The target is an M67 family metallopeptidase from Sphingomonas lacunae, possibly a single domain of it: MAVRISRAVLEAIISDASTTPTVERCGLLLGSADHVTAWLSVANVHPEPDQHFELDPATLIAVERAARQGHGPGVAGHYHSHPKGSAVPSLADAEAAAPDGRLWLMTAQGECRLWRSVAAMPLANDGTGALWLSRFVEEEIDVTD

The starting design is a 63-residue minibinder: RRIRFDLARITREDLERLSPEEFFQLVDQFLDDPGPDEELFRAITDVILHGNVEGLWRYLRRR

Predicted starting complex, target first:
């Protein structure tokens, strides 16, 4: 099922990724599981930000608590940029992902692609090169104006 | 409705079975205590983002 995201949010995330184009930018997707209505840039506190991201824990906790108290939007998922890659999950992303169906928006080279984390699929030995991609299902973005 | 957890008696299985609301009540209980604690915050986010209770379980055992 497609996920609704406004063009303005997608353009803002692409723009955010461009502010420090040699490091991974990251942040939150706000709204519901099928309708992302807002975004929030969050500091990448990983010690190696050119190849990894870690959302600032205090910020994530605060936003999640506010949402559950009715003082803010829900957290639908998060985004991060791939400075030197494509908008496709990496092995590190797959190792980190909970099988919880949360949204992972990845941006690279001015492109956004949207994924959901899922439980690992059975091993495929039929010539596929990217078994870690079975931790993710790509979602269609319904871009709204 | 607030739940107060007995931190000395919580098992690893208890942590794995918490509903999201119960988990955030546990988080609230930690944050009522004084002082920021980077290890605690990262352990909490490992549960939120990765479904991994190991860091939080280790944190509780040291207390």
């Amino acid at each position: 099922m497609a996920v609704r995201i406004s063009r303005a949010v997608l353009e803002a995330i692409i723009s955010d990724a461009s502010t420090t184009p040699t490091v991974e930018r990251c942040g939150l997707l706000l709204g519901s599981a099928d309708h992302v209505t807002a975004w929030l840039s969050v500091a990448n506190v990983h010690p190696e930000p050119d190849q990894h991201f870690e959302l600032d824990p205090a910020t994530l906790i605060a936003v999640e608590r506010a949402a559950r108290q009715g003082h803010g939007p829900g957290v639908a998922g998060h985004y991060h940029s791939h400075p030197k890659g494509s908008a496709v999950p990496s092995l590190a992303d797959a190792e980190a992902a909970a099988p919880d169906g949360r949204l992972w928006l990845m941006t690279a080279q001015g492109e956004c692609r949207l994924w959901r984390s899922v439980a690992a699929m059975p091993l495929a030995n039929d010539g596929t090169g990217a078994l870690w991609l079975s931790r993710f299902v790509e979602e269609e973005i319904d871009v709204t104006d | 409705r607030r739940i107060r957890f007995d931190l000395a008696r919580i098992t690893r299985e208890d942590l794995e079975r918490l509903s999201p609301e119960e988990f955030f009540q546990l988080v609230d209980q930690f944050l009522d205590d004084p002082g920021p604690d980077e290890e605690l915050f990262r352990a909490i986010t490992d549960v939120i983002l990765h479904g991994n209770v190991e860091g939080l379980w280790r944190y509780l055992r040291r207390r």

The site centres on a target helix with a nonpolar patch formed by Pro57, Ala58, Leu60 and Ile61, followed by the charged Glu64, Arg65 and Arg68. Glu54, Leu55 and Asp56 lie in the preceding loop, and Ala96 to Ala98 form another edge.

From binder helix 2, Phe24 lies against target Glu64, Arg65 and Arg68, while Leu31 touches Arg65 and Asp28 forms a salt bridge with it. From binder helix 3, Phe41, Ile44, Thr45 and Leu49 cover the nonpolar patch, Arg42 pairs with target Glu54, Ile48 meets target Glu64, and His50 hydrogen-bonds to the backbone of target Ala96.

Every structure and binding outcome here is a prediction, with no measurement behind it. Swaps always refer to the binder, and each mutant is compared with the working design, the best one so far.

## Mutant 1: along helix 3

Phe41Met/Arg42His/Thr45Glu scores about level with the starting design, which stays in place. Met41 keeps the contacts with target Ala58 and Ile61 and adds Pro57, while His42 replaces the salt bridge to target Glu54 with a hydrogen bond. Glu45 trades target Ile61 for Leu55 and brings its negative charge near Glu54. New packing, including binder Ile48 against target Leu60, may offset the poorer electrostatics.

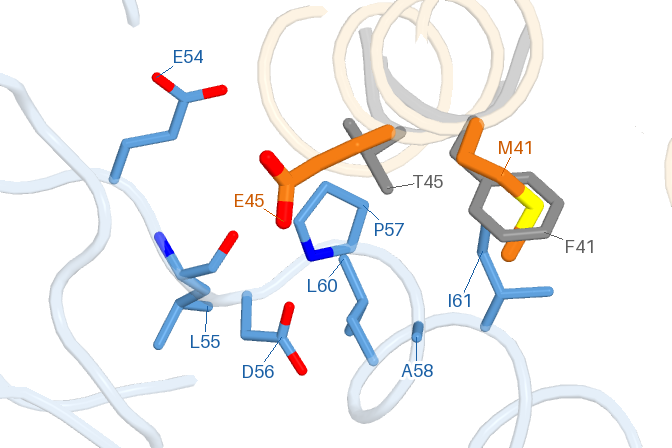
Thr45Glu and Phe41Met, with old side chains in gray and new ones in orange, beside target residues including Glu54, Pro57 and Ile61 in blue. These views use one predicted model apiece and draw its polar contacts as dashes; the text follows the consensus of the predictions, so the two can differ.

## Mutant 2: neighbours 41 and 42

Phe41Trp/Arg42Ile comes out far behind in the prediction. The binder has no reliable placement, so its new contacts are unknown. Isoleucine cannot keep the salt bridge to target Glu54, and tryptophan may be too bulky for the space over target Ala58 and Ile61.

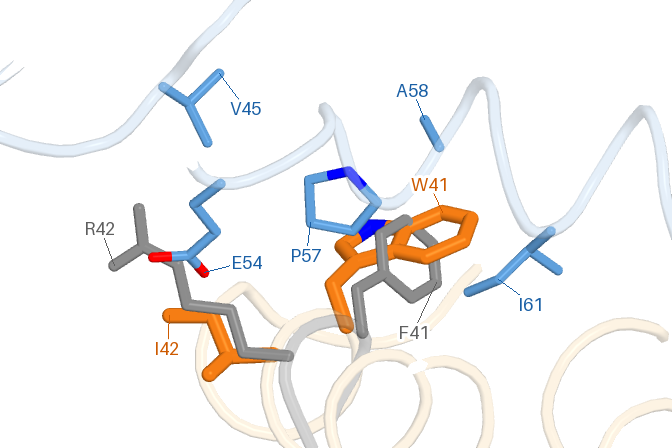
Phe41Trp and Arg42Ile near target Glu54, Pro57, Ala58 and Ile61.

## Mutant 3: two phenylalanines and an arginine

With Phe24Thr/Phe41Gln/Arg42His, the modelled interaction gets much weaker, and no dependable bound structure emerges. His42 has already appeared in a neutral mutant, so suspicion falls on the two lost rings. Polar threonine and glutamine are probably poor substitutes for their broad nonpolar surfaces along the target helix.

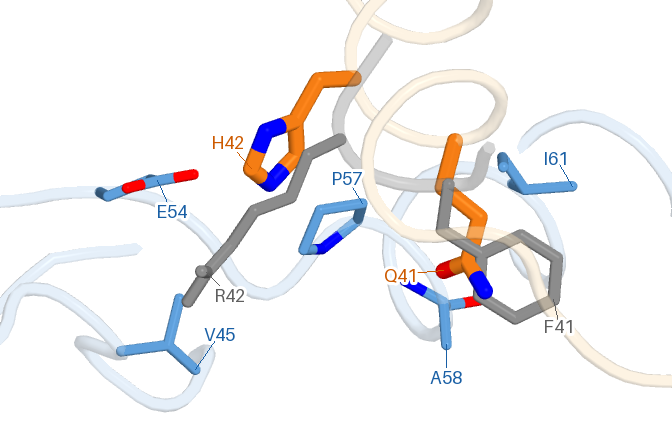
Phe41Gln and Arg42His with target Glu54, Pro57, Ala58 and Ile61.

## Mutant 4: rings at 42 and 49

Arg42Phe/Leu49Phe scores below the working design. Phe42 gives up the charge that pairs with target Glu54, and Phe49 puts a rigid ring where leucine fits against target Leu55 and Leu60. Either could be costly, but the binding geometry is too uncertain to tell.

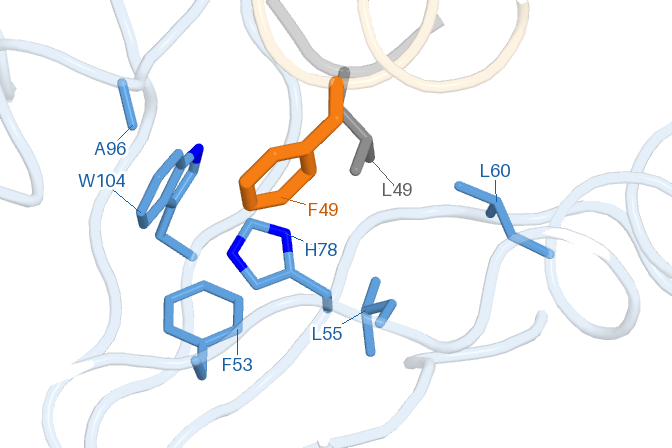
Leu49Phe among target Phe53, Leu55, Leu60, His78 and Trp104.

## Mutant 5: positions 41, 48 and 50

Phe41Ala/Ile48Met/His50Asn is predicted to destabilize the complex greatly. Without a trustworthy pose, only the old contacts offer clues. Alanine removes the ring covering target Ala58 and Ile61, a plausible source of the loss, though the other swaps may also disturb the contacts with target Glu64 and Ala96.

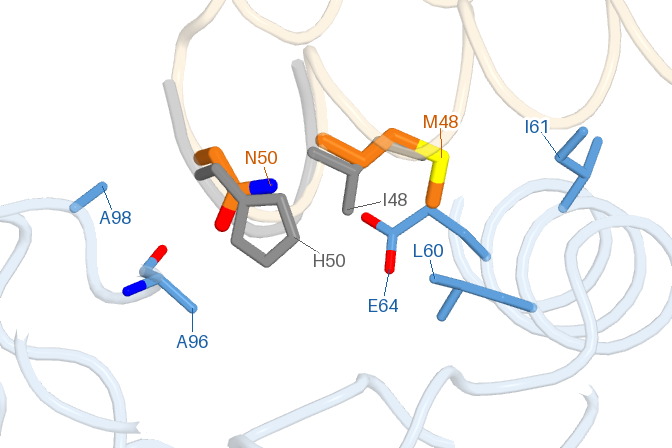
Ile48Met and His50Asn alongside target Leu60, Glu64, Ala96 and Ala98.

## Mutant 6: aromatics on helix 2

Phe24Trp/Leu31Tyr comes out ahead in the prediction and becomes the working design. The target partners are unchanged: Glu64, Arg65 and Arg68 for Trp24, and Arg65 for Tyr31. Large rings may suit this stretch because arginine offers both a hydrocarbon stem and a flat charged group to lie against. Elsewhere, binder Leu49 gains a backbone-to-backbone hydrogen bond with target Ala98, and binder Ile48 loses touch with target Glu64. Neither swap can be credited alone.

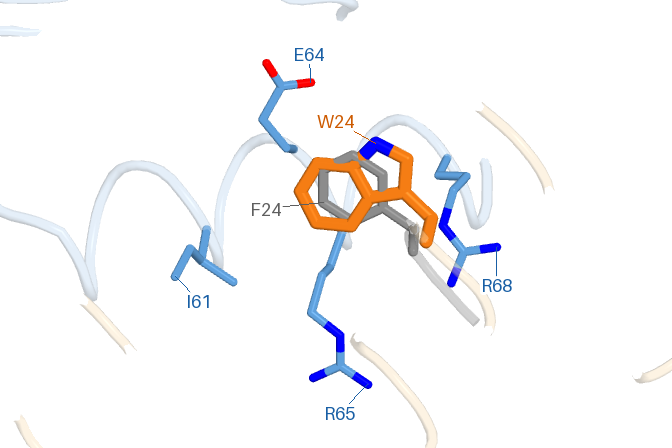
Phe24Trp beside target Ile61, Glu64, Arg65 and Arg68.

## Mutant 7: positions 40, 41 and 50

Leu40Ile/Phe41Ala/His50Phe scores far below the working design. Position 40 has no lasting target contact with either residue, and Ala41 only grazes target Pro57 and Ile61. Phe50 still rests on target Ala96 but cannot make histidine's hydrogen bond, and the backbone bond from binder Leu49 to target Ala98 also disappears. Thinner packing and lost hydrogen bonds probably both contribute.

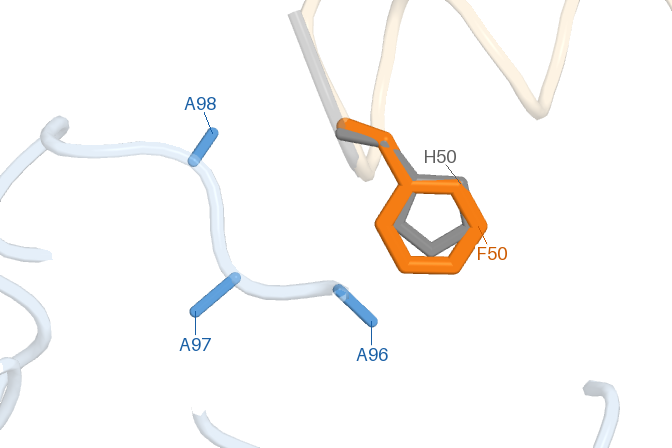
His50Phe next to target Ala96, Ala97 and Ala98.

## Mutant 8: two glutamates and an isoleucine

Glu21Asp/Glu38Gln/Ile44Met is predicted to stabilize the complex, and all three swaps are carried forward. Neither original glutamate has a steady partner, whereas Asp21 forms a salt bridge with target Arg68 and Gln38 brushes target Asp56 and Pro57. Met44 keeps the contact with target Ile61. Binder Trp24 now reaches Ile61 too, and binder Phe41 adds target Pro57. The gain may combine closer packing with better charge matching, since one acid finds an arginine and another is removed near an aspartate.

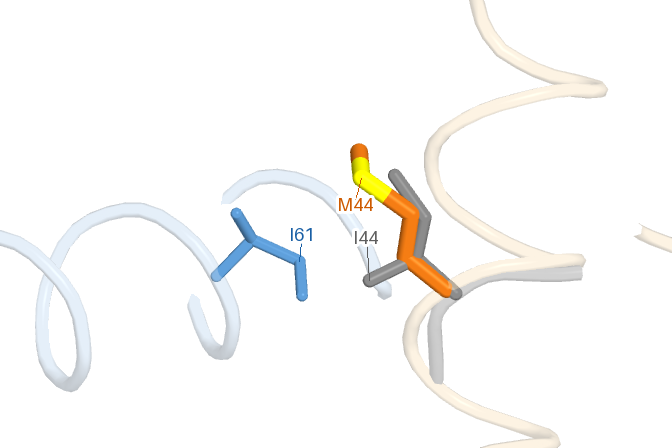
Ile44Met against target Ile61.

## Mutant 9: positions 31, 49 and 50

Tyr31His/Leu49Phe/His50Val makes the modelled interaction far weaker. His31 stays against target Arg65 with a smaller ring. Phe49 keeps target Leu60 and adds Glu64 and Arg102, but loses the backbone bond to Ala98. Val50 only skims target Ala96 and Ala98, without histidine's hydrogen bond. The added packing apparently cannot make up for the loosening at this edge.

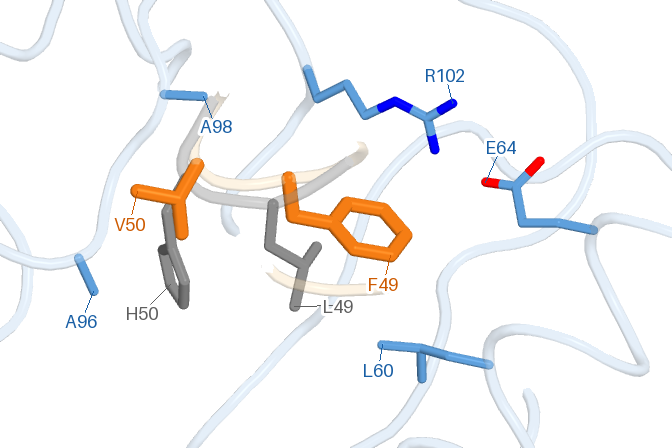
Leu49Phe and His50Val with target Leu60, Glu64, Ala96, Ala98 and Arg102.

## Mutant 10: positions 24 and 49

Trp24Phe/Leu49Arg falls behind in the prediction. Phe24 retains target Glu64, Arg65 and Arg68 but no longer reaches Ile61. Arg49 lies along target Phe53, Leu55 and Leu60 and loses the backbone bond to Ala98. The cost could come from the smaller ring, the missing bond or both.

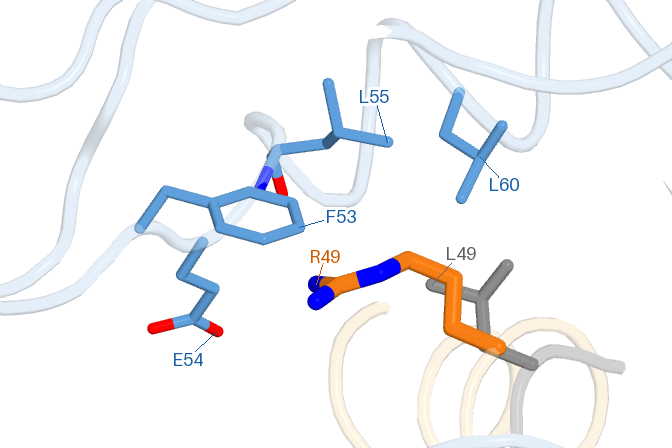
Leu49Arg near target Phe53, Glu54, Leu55 and Leu60.

## Mutant 11: a loop and helix 3

With Pro34Gly/Thr45Val/Leu49Arg, the modelled interaction gets stronger, making this the working design. Loop position 34 has no steady target contact before or after. Val45 keeps threonine's target partners, Pro57, Leu60 and Ile61, while replacing a hydroxyl with a methyl group, which should suit that nonpolar patch. Arg49 loses the backbone bond to target Ala98 and makes only glancing contacts, including target Leu60 and Asp100. Binder His50 shifts its packing from target Ala96 to Ala98.

Because Leu49Arg also appears in the previous mutant, valine is the more plausible source of the gain, although a change in loop flexibility could contribute.

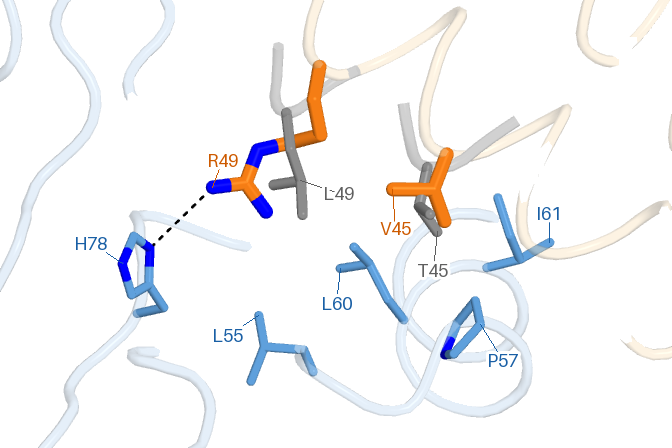
Leu49Arg and Thr45Val among target Leu55, Pro57, Leu60, Ile61 and His78.

## Mutant 12: positions 20, 41 and 50

Pro20Val/Phe41Ala/His50Lys scores below the new working design. Position 20 only brushes target Arg68 either way. Ala41 keeps target Pro57 and Ala58 but falls short of Ile61, and Lys50 gives up target Ala98 without finding another steady partner. Those lost contacts are the likely cost.

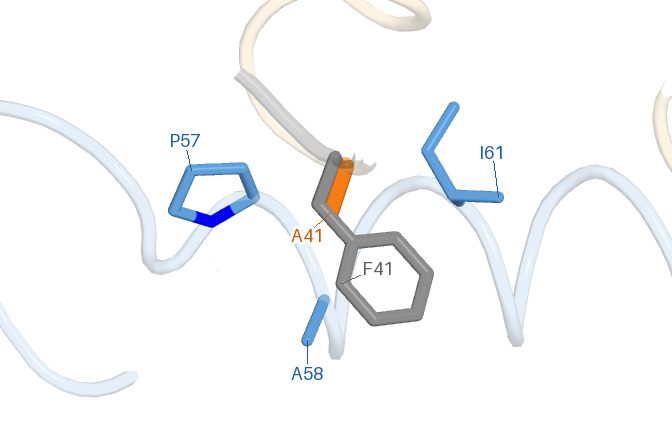
Phe41Ala over target Pro57, Ala58 and Ile61.

## Mutant 13: charges on helix 2

Pro20Glu/Trp24Asp/Asp28Met is predicted to destabilize the complex severely, and the binder cannot be placed with confidence. Asp24 removes the large ring spanning target Ile61 to Arg68, and Met28 cannot form the salt bridge to target Arg65. Adding acids near the target's arginines seems not to compensate, perhaps partly because target Glu64 is also close.

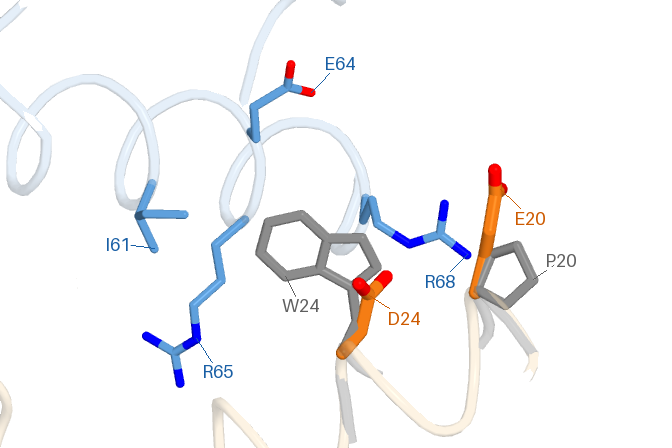
Trp24Asp and Pro20Glu, laid onto the working design's pose, with target Ile61, Glu64, Arg65 and Arg68.

## Mutant 14: helices 3 and 4

Phe41Ala/Met44Leu/Glu54Ala comes out behind in the prediction. The binder's own position 54, in helix 4, has no lasting target contact in either form, and Leu44 still meets target Ile61. Ala41 and binder Trp24, however, both lose Ile61. Binder Tyr31 picks up that residue and Gln38 hydrogen-bonds to the backbone of target Ala58, but these additions apparently do not replace the phenylalanine ring.

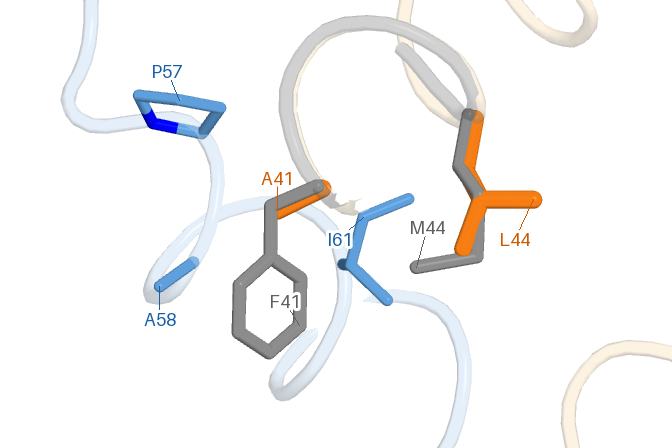
Phe41Ala and Met44Leu beside target Pro57, Ala58 and Ile61.

## Mutant 15: positions 41 and 48

Phe41Ile/Ile48Tyr scores far below the working design. Ile48 is by now back against target Glu64, and Tyr48 extends that contact to Leu60 and Arg102, hydrogen-bonding to both charged residues. Binder Val27 and Tyr31 gain target Arg65 and Ile61, respectively. Against this, binder Ile41 and Met44 both lose target Ile61, and His50 leaves target Ala98. Branched isoleucine may cover the patch poorly, or bulky tyrosine may displace helix 3. New hydrogen bonds alone do not guarantee a better prediction.

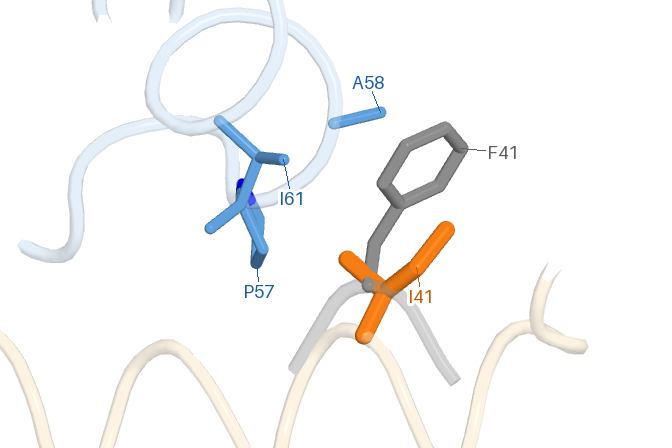
Phe41Ile facing target Pro57, Ala58 and Ile61.

## Mutant 16: positions 31, 41 and 42

The modelled interaction for Tyr31His/Phe41Tyr/Arg42Tyr gets weaker. His31 stays on target Arg65 and adds a hydrogen bond to it, and binder Val27 joins that contact. Tyr41 keeps all of phenylalanine's partners. Tyr42 still touches target Glu54 and Pro57 but cannot form the salt bridge. That loss may matter, as may the new hydroxyl near the nonpolar patch, although the neutral first mutant suggests the bridge is not indispensable.

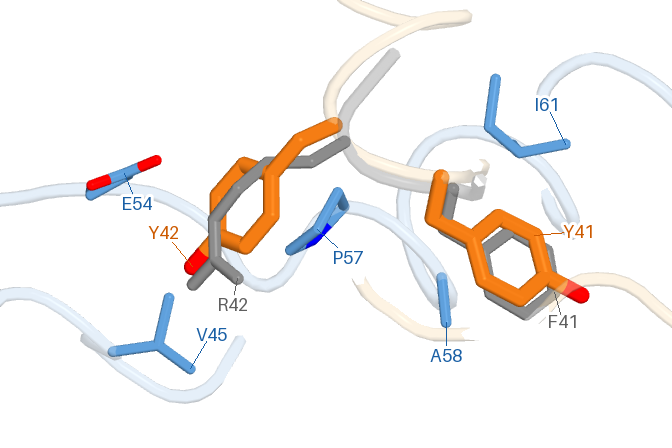
Phe41Tyr and Arg42Tyr near target Glu54, Pro57, Ala58 and Ile61.

## Mutant 17: two aspartates and a methionine

Asp21Glu/Asp28Glu/Met44Phe leaves the prediction essentially unchanged, so the working design stands. Glu21 loses the salt bridge to target Arg68 and only grazes it. Glu28 keeps the bridge to target Arg65, lies against that residue and adds a hydrogen bond to target Gln69. Phe44 meets target Ile61 as methionine does. The gains and losses plausibly cancel.

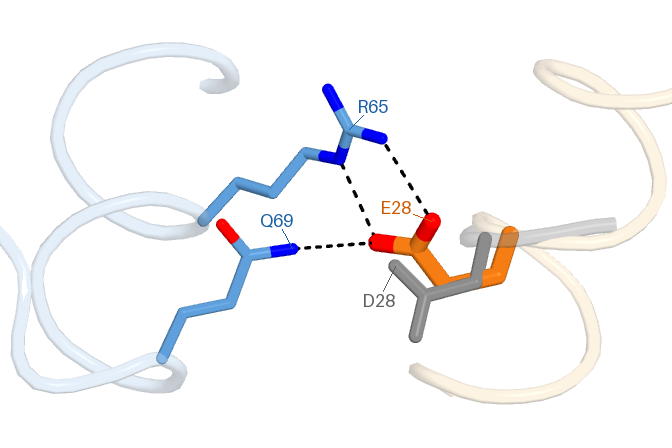
Asp28Glu with target Arg65 and Gln69.

## What this target wants

The best design is mutant 11, which scores far above the start in the prediction. It carries Glu21Asp/Phe24Trp/Leu31Tyr/Pro34Gly/Glu38Gln/Ile44Met/Thr45Val/Leu49Arg, and its interface is modelled with confidence.

Its sequence is: RRIRFDLARITREDLERLSPDEFWQLVDQFYDDGGPDQELFRAMVDVIRHGNVEGLWRYLRRR

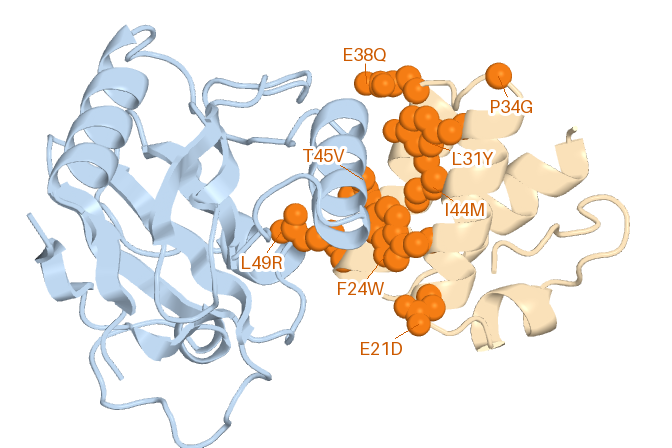
The whole final complex, with the target in pale blue, the binder in pale orange and the side chains that differ from the start as orange spheres.

Since every mutant combines swaps, the preferences at single positions are inferences. The predictions favor a nonpolar face on binder helix 3 over target Pro57, Ala58, Leu60 and Ile61. That means phenylalanine at 41, a compact residue such as valine at 45, and a hydrophobic one such as methionine at 44, where shape seems less critical. Around this core, binder Gln38 hydrogen-bonds to target Asp56, Arg42 pairs with target Glu54, Ile48 meets target Glu64, and His50 rests on target Ala98.

On binder helix 2, the predictions favor large aromatics together with acids. Trp24 spans target Ile61, Glu64, Arg65 and Arg68, Tyr31 lies against target Arg65, and Asp21 and Asp28 pair with target Arg68 and Arg65, respectively.

The clearest changes to avoid are at binder positions 41 and 50: only methionine replaces Phe41 without a predicted loss, and every mutant that replaces His50 falls behind. The predictions also disfavor combinations that put a small polar residue at 24, histidine at 31, a bulky hydrophobic residue at 42, or an aromatic ring at 48 or 49. Above all, they favor keeping the patch around target Ile61 covered by well-fitting nonpolar side chains, with matched charges at its rim.